A helical minibinder against an archaeal SNase-like nuclease

The starting design was a 69-residue minibinder that laid two helices across a patch of strands and loops on its target, an SNase-like nuclease from Archaea.

Target sequence, possibly one domain of the protein: MKAQEPFALTALIALIGVSGCVQQTEPINELGLISYAVDGDTIRLSDGEYVRLIGINSTESGEKCFEEAKKHLASLVNNRLASMQSDEENRDKYGRLLRYVFVDDNFVNLELVESGNAFAFRFEPNTLYSGEFALAEEQARAAGKGCLWSKS

Starting binder sequence: QFEGLSGPERRRAIRREEARQVYLAAARRVTDISQKNVGNGSDEVQRETQRLIRIAQAALEERQRANAE

Predicted complex (target, then binder):
Amino acid sequence: MKAQEPFALTALIALIGVSGCVQQTEPINELGLISYAVDGDTIRLSDGEYVRLIGINSTESGEKCFEEAKKHLASLVNNRLASMQSDEENRDKYGRLLRYVFVDDNFVNLELVESGNAFAFRFEPNTLYSGEFALAEEQARAAGKGCLWSKS
Amino acid sequence: QFEGLSGPERRRAIRREEARQVYLAAARRVTDISQKNVGNGSDEVQRETQRLIRIAQAALEERQRANAE
């Protein structure tokens, strides 16, 4: 009775009335097997769902760096089991799941920004890691990392 | 990095790390099966994948339980 929410996944209850009143900071243990990266910020799960990576933006089709961002994401996630965490909203207006994605404990959303393959993108109310994303972008830009920030 | 932790704190950290290792092992096995069976949705592949996912899920739950203590 002391905390809940994170259980919106199916088992609501977990029937166990958990007490960590951990409103917003407890991660939800949701697993998904990833089929492939759709582009640099969207993946498809083996069950047919699409996942939009929260907090980041990659370039769009036809823009510079689109193929590099997609290829980088694919190298991190294709055919792998992911642990996923939601923020305030479960789905966007297009019906895609909104998630932070972890593969082998690697925070995929953050890694894409750190490597210069995605921009940090603050989209309220889904801001749990927005500070980390902003710092990672600043560092990637200063270091000239990735397709987005390299000058060569 | 565990230095200086109290007994209970150190025990929690050990449990978290053990659960993390179980999770990673199961997740890597799922990845291996998935990569070897691209396009193969046989019932046998599905059952083994789900068995491993359940192991991975239990490990994540144990890890979360250790974090909450």
């Amino acid at each position: 009775m002391k905390a809940q929410e994170p259980f919106a996944l199916t088992a609501l209850i977990a029937l166990i009335g958990v007490s960590g009143c951990v409103q917003q900071t407890e991660p939800i243990n949701e697993l998904g097997l990833i089929s492939y990266a759709v582009d640099g910020d969207t993946i498809r799960l083996s069950d047919g769902e699409y996942v939009r990576l929260i907090g980041i933006n990659s370039t769009e089709s036809g823009e510079k760096c689109f193929e590099e961002a997609k290829k980088h994401l694919a190298s991190l996630v294709n055919n792998r089991l992911a642990s996923m965490q939601s923020d305030e909203e479960n789905r966007d207006k297009y019906g895609r799941l909104l998630r932070y994605v972890f593969v082998d404990d690697n925070f995929v959303n953050l890694e894409l920004v750190e490597s210069g393959n995605a921009f940090a993108f603050r989209f309220e109310p889904n801001t749990l890691y927005s500070g980390e994303f902003a710092l990672a972008e600043e560092q990637a830009r200063a270091a000239g990392k990735g397709c987005l920030w390299s000058k060569s | 990095q565990f230095e200086g932790l109290s007994g209970p704190e150190r025990r929690r950290a050990i449990r978290r790390e053990e659960a993390r290792q179980v999770y990673l092992a199961a997740a890597r096995r799922v990845t291996d099966i998935s990569q070897k069976n691209v396009g193969n949705g046989s019932d046998e592949v599905q059952r083994e994948t789900q068995r491993l996912i359940r192991i991975a899920q239990a490990a994540l739950e144990e890890r979360q339980r250790a974090n909450a203590e």

The binder's Y23 and L60 rested on target L31, with L60 also reaching target N29, while A27, V30 and I53 gathered around target L81. T31 and S34 met target R80 and N79, respectively. At an acidic loop, L24 lay against target D104, and R20 and R63 formed salt bridges with target D105. All structures and changes in binding described here were computed rather than measured. Residues belong to the binder unless marked as the target's.

The first variant combined I33F, at a helix 1 position with no stable contact, and V38P, where a loop valine grazed target N79. It ranked better and became the running best. Neither new residue held a contact, and A27 left target L81, so the contacts did not explain the gain.

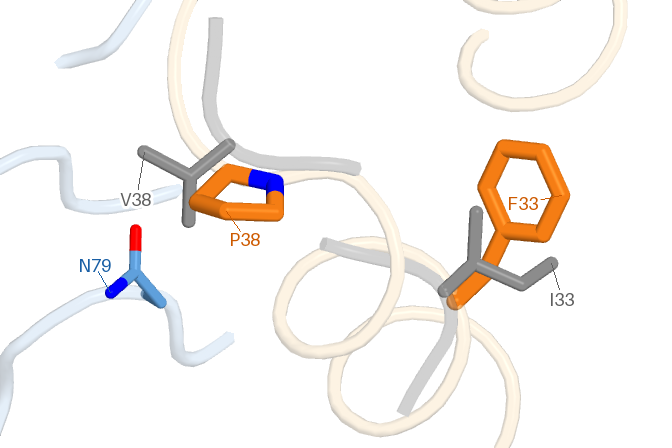
V38P and I33F with target N79; old side chains are gray, new ones orange and target residues blue. In every panel, a dashed line is a polar contact in that particular model; a bond that most other predictions lack is treated as absent in the text.

Next came Y23F, Q35R and Q57E. Y23 and Q57 had leaned on target L31, Q57 also hydrogen-bonding to the backbone of target N29, and Q35 had skimmed target N78, N79 and R80. This variant was predicted to bind worse. F23 and E57 stayed on target L31, but the hydrogen bond vanished and R35 brought positive charge near target R80. Either change may have outweighed the packing gained by A27 and Q64.

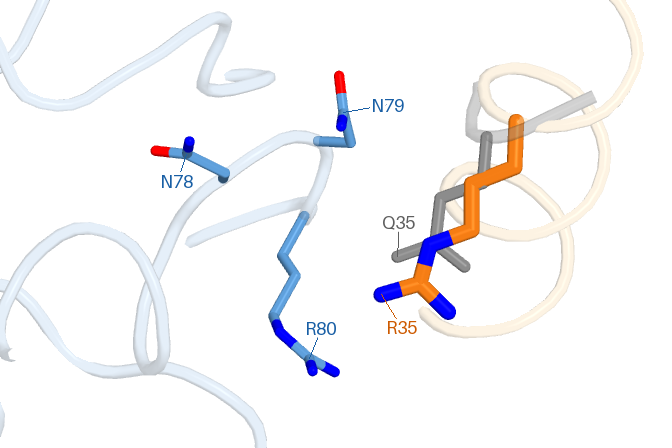
Q35R with target N78, N79 and R80.

Y23R, I53T and E61I replaced the tyrosine on target L31, an isoleucine lightly touching target L31, L33 and L81, and a glutamate grazing target N29. The result ranked far worse and could not be placed reliably on the target. Putting polar side chains against the target's leucines was a plausible cause.

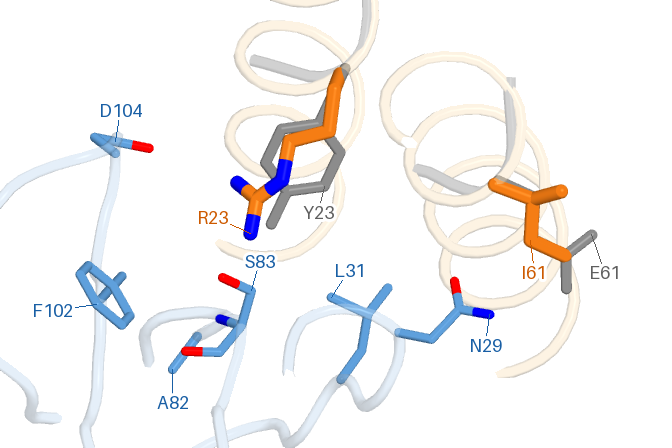
Y23R and E61I, laid onto the earlier pose, with target N29, L31, S83 and D104.

Another variant restored the loop valine with P38V and added L60F and Q64L in helix 2. P38 had no steady partner, L60 lay on target N29 and L31, and Q64 touched and hydrogen-bonded to target N29. These replacements were predicted to boost binding and were carried into the running best. F60 spread over target N29, E30, L31 and S83, L64 met target N29 without the hydrogen bond, V38 settled on target N79, and I53 gained target L33. The broad aromatic ring probably covered the strands more fully than leucine had, although its contribution was not isolated.

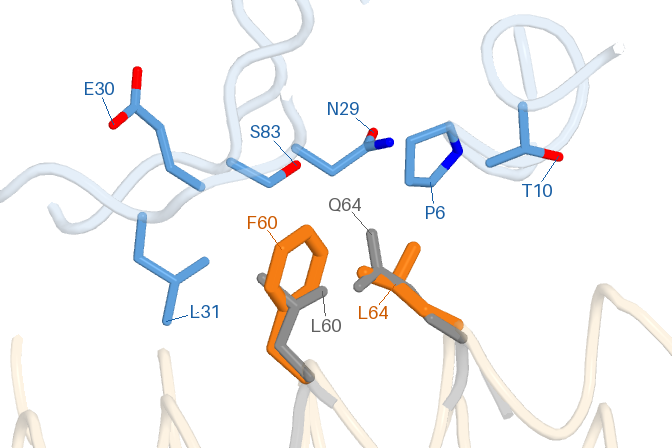
L60F and Q64L, with the old binder laid onto the new pose, beside target N29, E30, L31 and S83.

T31D changed a threonine that lay against target R80 and hydrogen-bonded to the backbone of target L81, while N40D changed a loop residue without a partner. The ranking hardly moved, and neither was kept. D31 preserved both interactions and added a salt bridge to target R80. An exposed ion pair may barely have repaid the cost of shedding water.

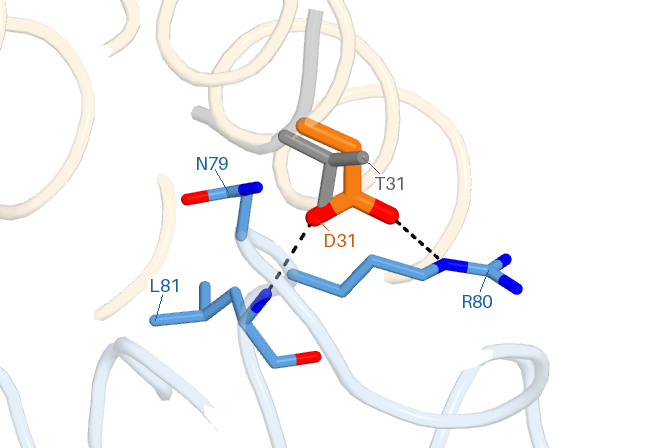
T31D with target N79, R80 and L81.

V30M and N67L replaced a valine on target L81 and an asparagine with no lasting contact. Predicted binding stayed about the same, and the running best stood. M30 spanned target L33 and L81, and L67 reached target L9. The extra packing was perhaps offset by the cost of ordering flexible side chains.

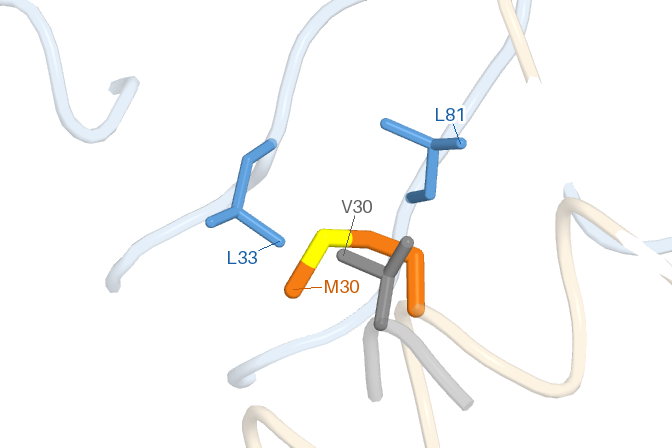
V30M with target L33 and L81.

N40D was then paired with E62Q, both at positions without a stable target contact. This variant ranked about level with the running best and was set aside. Neither new side chain engaged the target, which probably explained why their charge mattered little.

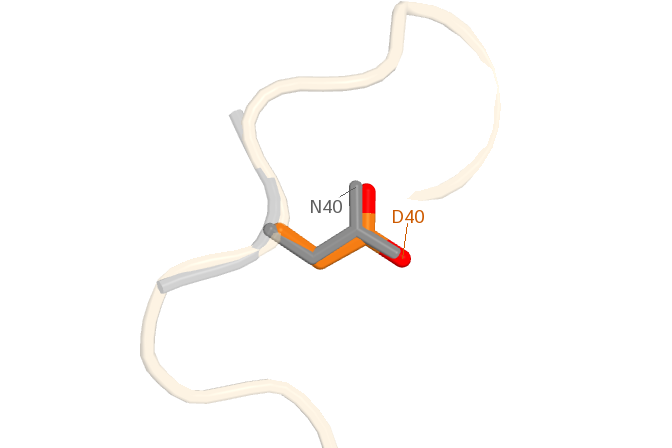
N40D, with no target residue near enough to draw.

Y23R, Q35R and R63L altered residues that had, respectively, covered target L31, rested on target N79 and paired with target D105. Together they were predicted to diminish binding greatly. R23 formed a salt bridge with target D105 instead of covering the leucine, L63 found no partner, and R35 stayed on target N79 but sat near the like charge of target R80. Contacts made by S34, V38 and L64 were also lost. The new ion pair apparently could not make up for this combined damage.

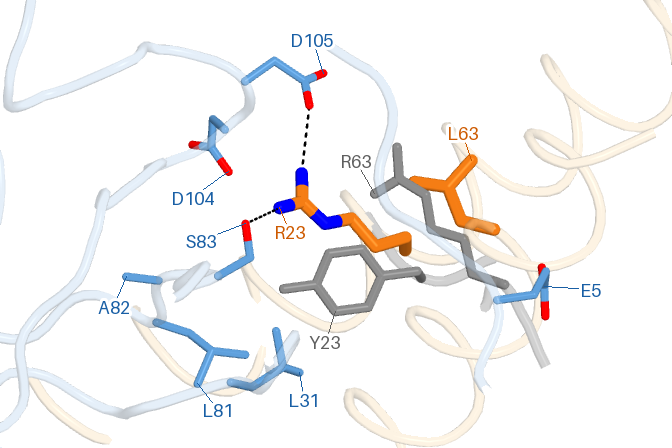
Y23R and R63L with target L31, S83, D104 and D105.

In helix 2, Q57W, F60A and R63N replaced a glutamine grazing target L31, the ring lying across the strands and an arginine paired with target D105. The variant ranked far worse. The binder shifted, with W57 touching target A3, E30 and L31, A60 retaining only target L31, and N63 making no stable contact. A ring at position 57 seemingly could not compensate for losing both the phenylalanine and the salt bridge.

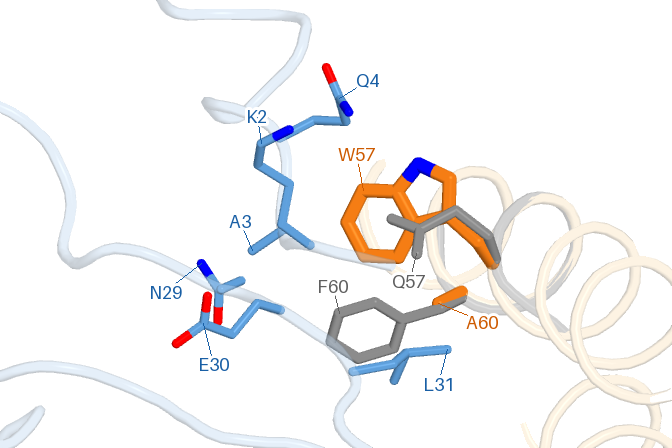
Q57W and F60A, with the old binder laid onto the new pose, beside target A3, N29, E30 and L31.

V38I enlarged the valine on target N79, and N67T changed a residue with no steady partner. Predicted binding was essentially unchanged, and neither replacement was retained. I38 still lay on target N79 and T67 only brushed target F7, suggesting that the extra carbon at position 38 added little.

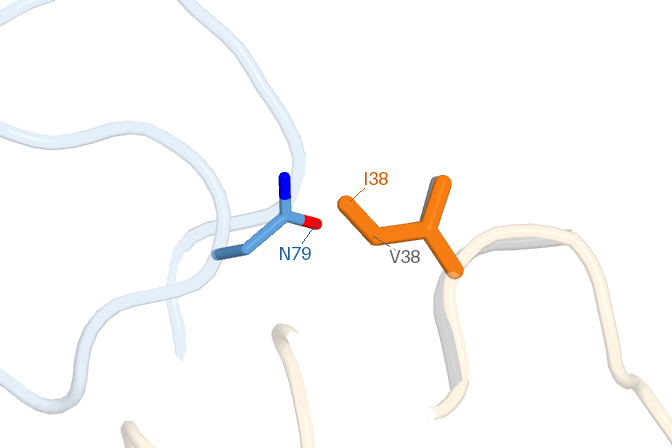
V38I with target N79.

L24A shortened the leucine against target D104, while F60M replaced the ring on target N29, E30, L31 and S83. This pair was predicted to bind worse. A24 lost its contact, M60 held only target N29, and the binder moved, giving up a salt bridge from R28 to target D104 and contacts from S34 and Q35 to target N79. Reduced packing on both helices may have unseated it.

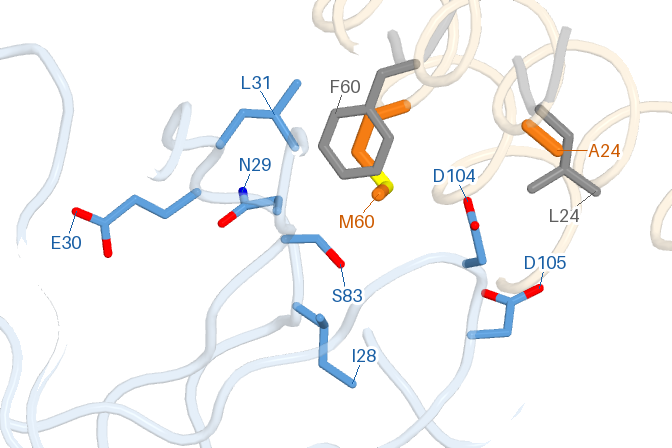
F60M and L24A with target N29, L31, S83 and D104.

T31Q and F60N put amides in place of the threonine at target R80 and L81 and the phenylalanine around target L31. The ranking was far worse. In a shifted pose, Q31 hydrogen-bonded to target R80 and the L81 backbone, while N60 touched target L31 and bonded to the backbone of target I28 and N29. The R28 salt bridge disappeared. New hydrogen bonds, which must compete with water, were probably a poor exchange for broad aromatic packing.

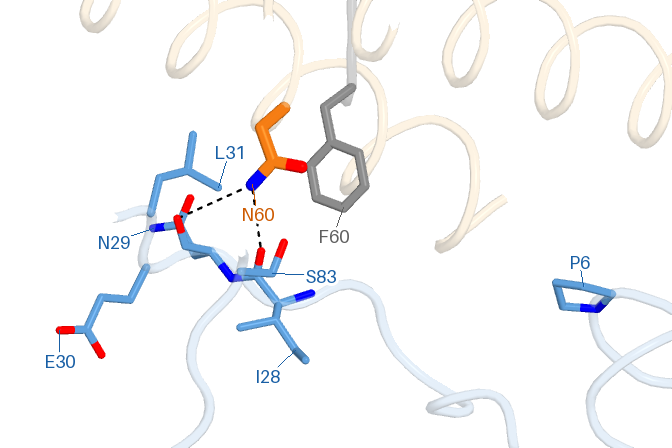
F60N with target I28, N29, E30, L31 and S83.

R28H replaced the arginine paired with target D104, and A56F an alanine just within reach of target L31 and L81. The variant was predicted to bind far worse. No dependable pose emerged, so the cause remained uncertain: the ring may have crowded the interface, and a mostly neutral histidine would be unlikely to sustain the salt bridge.

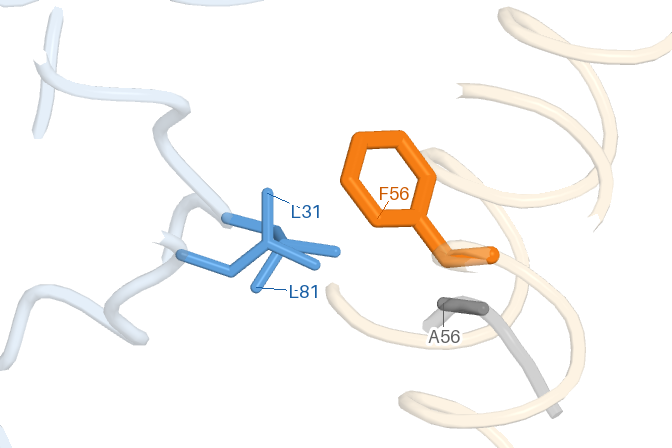
A56F with target L31 and L81.

A27Y enlarged an alanine that skimmed target L81, and F60R introduced charge where the ring had covered target L31 and its neighbors. This combination ranked far worse. Y27 lay on target L81 and bonded to its backbone, and R60 touched target L31 and bonded to target N29, but the binder shifted and R20, Y23 and L24 lost their contacts. Added bulk at 27, loss of the ring at 60, or both could have displaced helix 1.

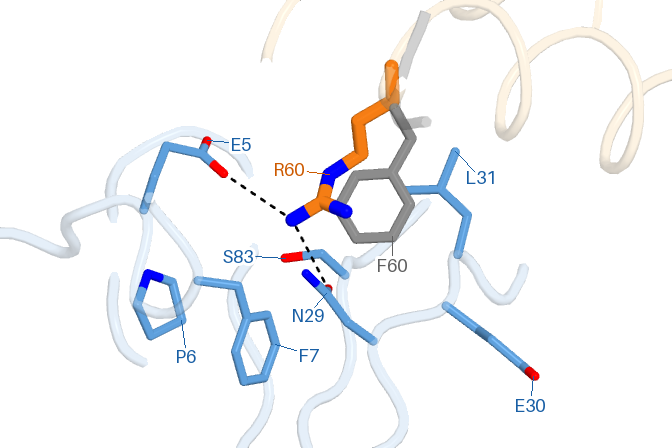
F60R with target N29, E30, L31 and S83.

Of the residues changed by P8E, V30F and Q50R, only V30 had a steady partner, target L81. The replacements were predicted to diminish binding. E8 and R50 stayed unengaged, while F30 covered target L33 and L81. T31 gained a hydrogen bond to target R80, but both T31 and S34 lost their bonds to the target's backbone, and Q35 left target N79. The rigid ring may have lifted this stretch of helix where flexible methionine had fitted.

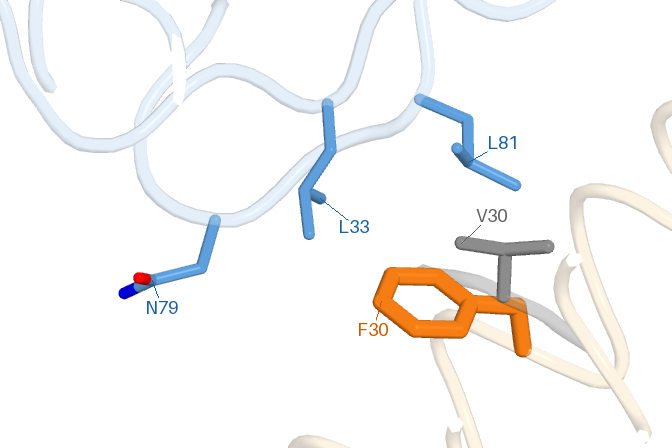
V30F with target L33, N79 and L81.

Q57D and N67M replaced a glutamine at the fringe of target L31 and an asparagine without a stable contact. The variant ranked about the same and was not adopted. D57 still only grazed target L31 and M67 found no partner, consistent with minor roles for both.

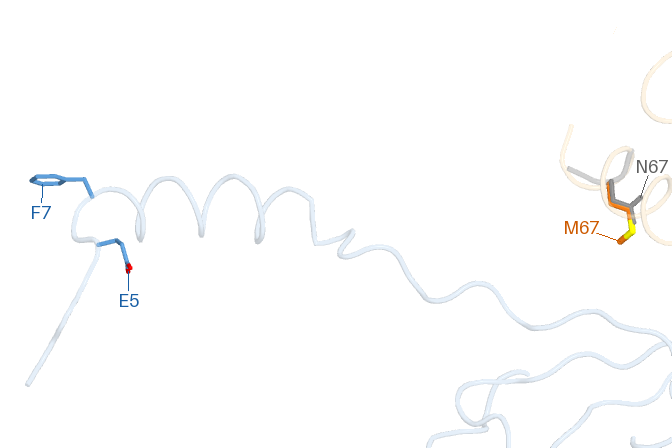
N67M with target E5 and F7.

The best design overall was the fourth variant, which differed from the start by I33F, L60F and Q64L. It ranked far better than the starting design, and its interface was predicted with confidence.

Final binder sequence: QFEGLSGPERRRAIRREEARQVYLAAARRVTDFSQKNVGNGSDEVQRETQRLIRIAQAAFEERLRANAE

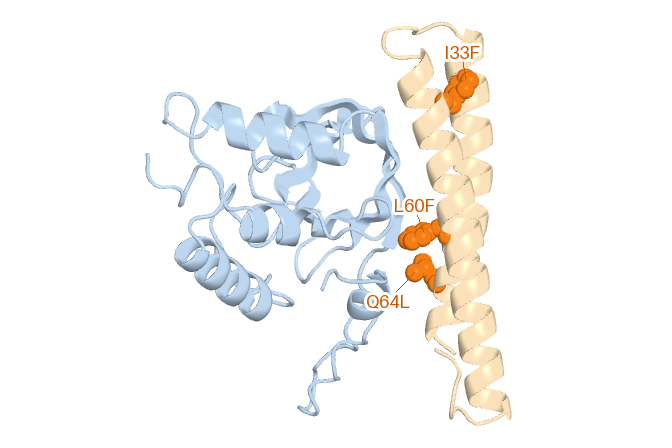
The final complex, with the target pale blue, the binder pale orange and side chains that differ from the start as orange spheres.

The predictions favored a binder that covered the target's strand leucines with well-fitted hydrophobic groups: F60 and Y23 on target L31, V30 on target L81 and I53 on target L33, with L64 alongside on target N29. Every variant that gave up F60 ranked worse and shifted, although each carried other replacements. Around this core, the favored design used small hydroxyl side chains, T31 and S34, to bond to the backbone of target L81 and N79, with Q35 and V38 resting on the latter. Arginines at 20, 28 and 63, supported by L24, met the target's acidic D104 and D105.

The features to avoid, all inferred from combined replacements, were small, polar or flexible residues at 60, arginine at 23, positive charge at 35 beside target R80, large rings at 27, 30 or 56, and loss of the side chains that held the acidic loop. The changes tried at 40, 62 and 67 made little predicted difference, and added contacts did not pay when established ones were lost with them.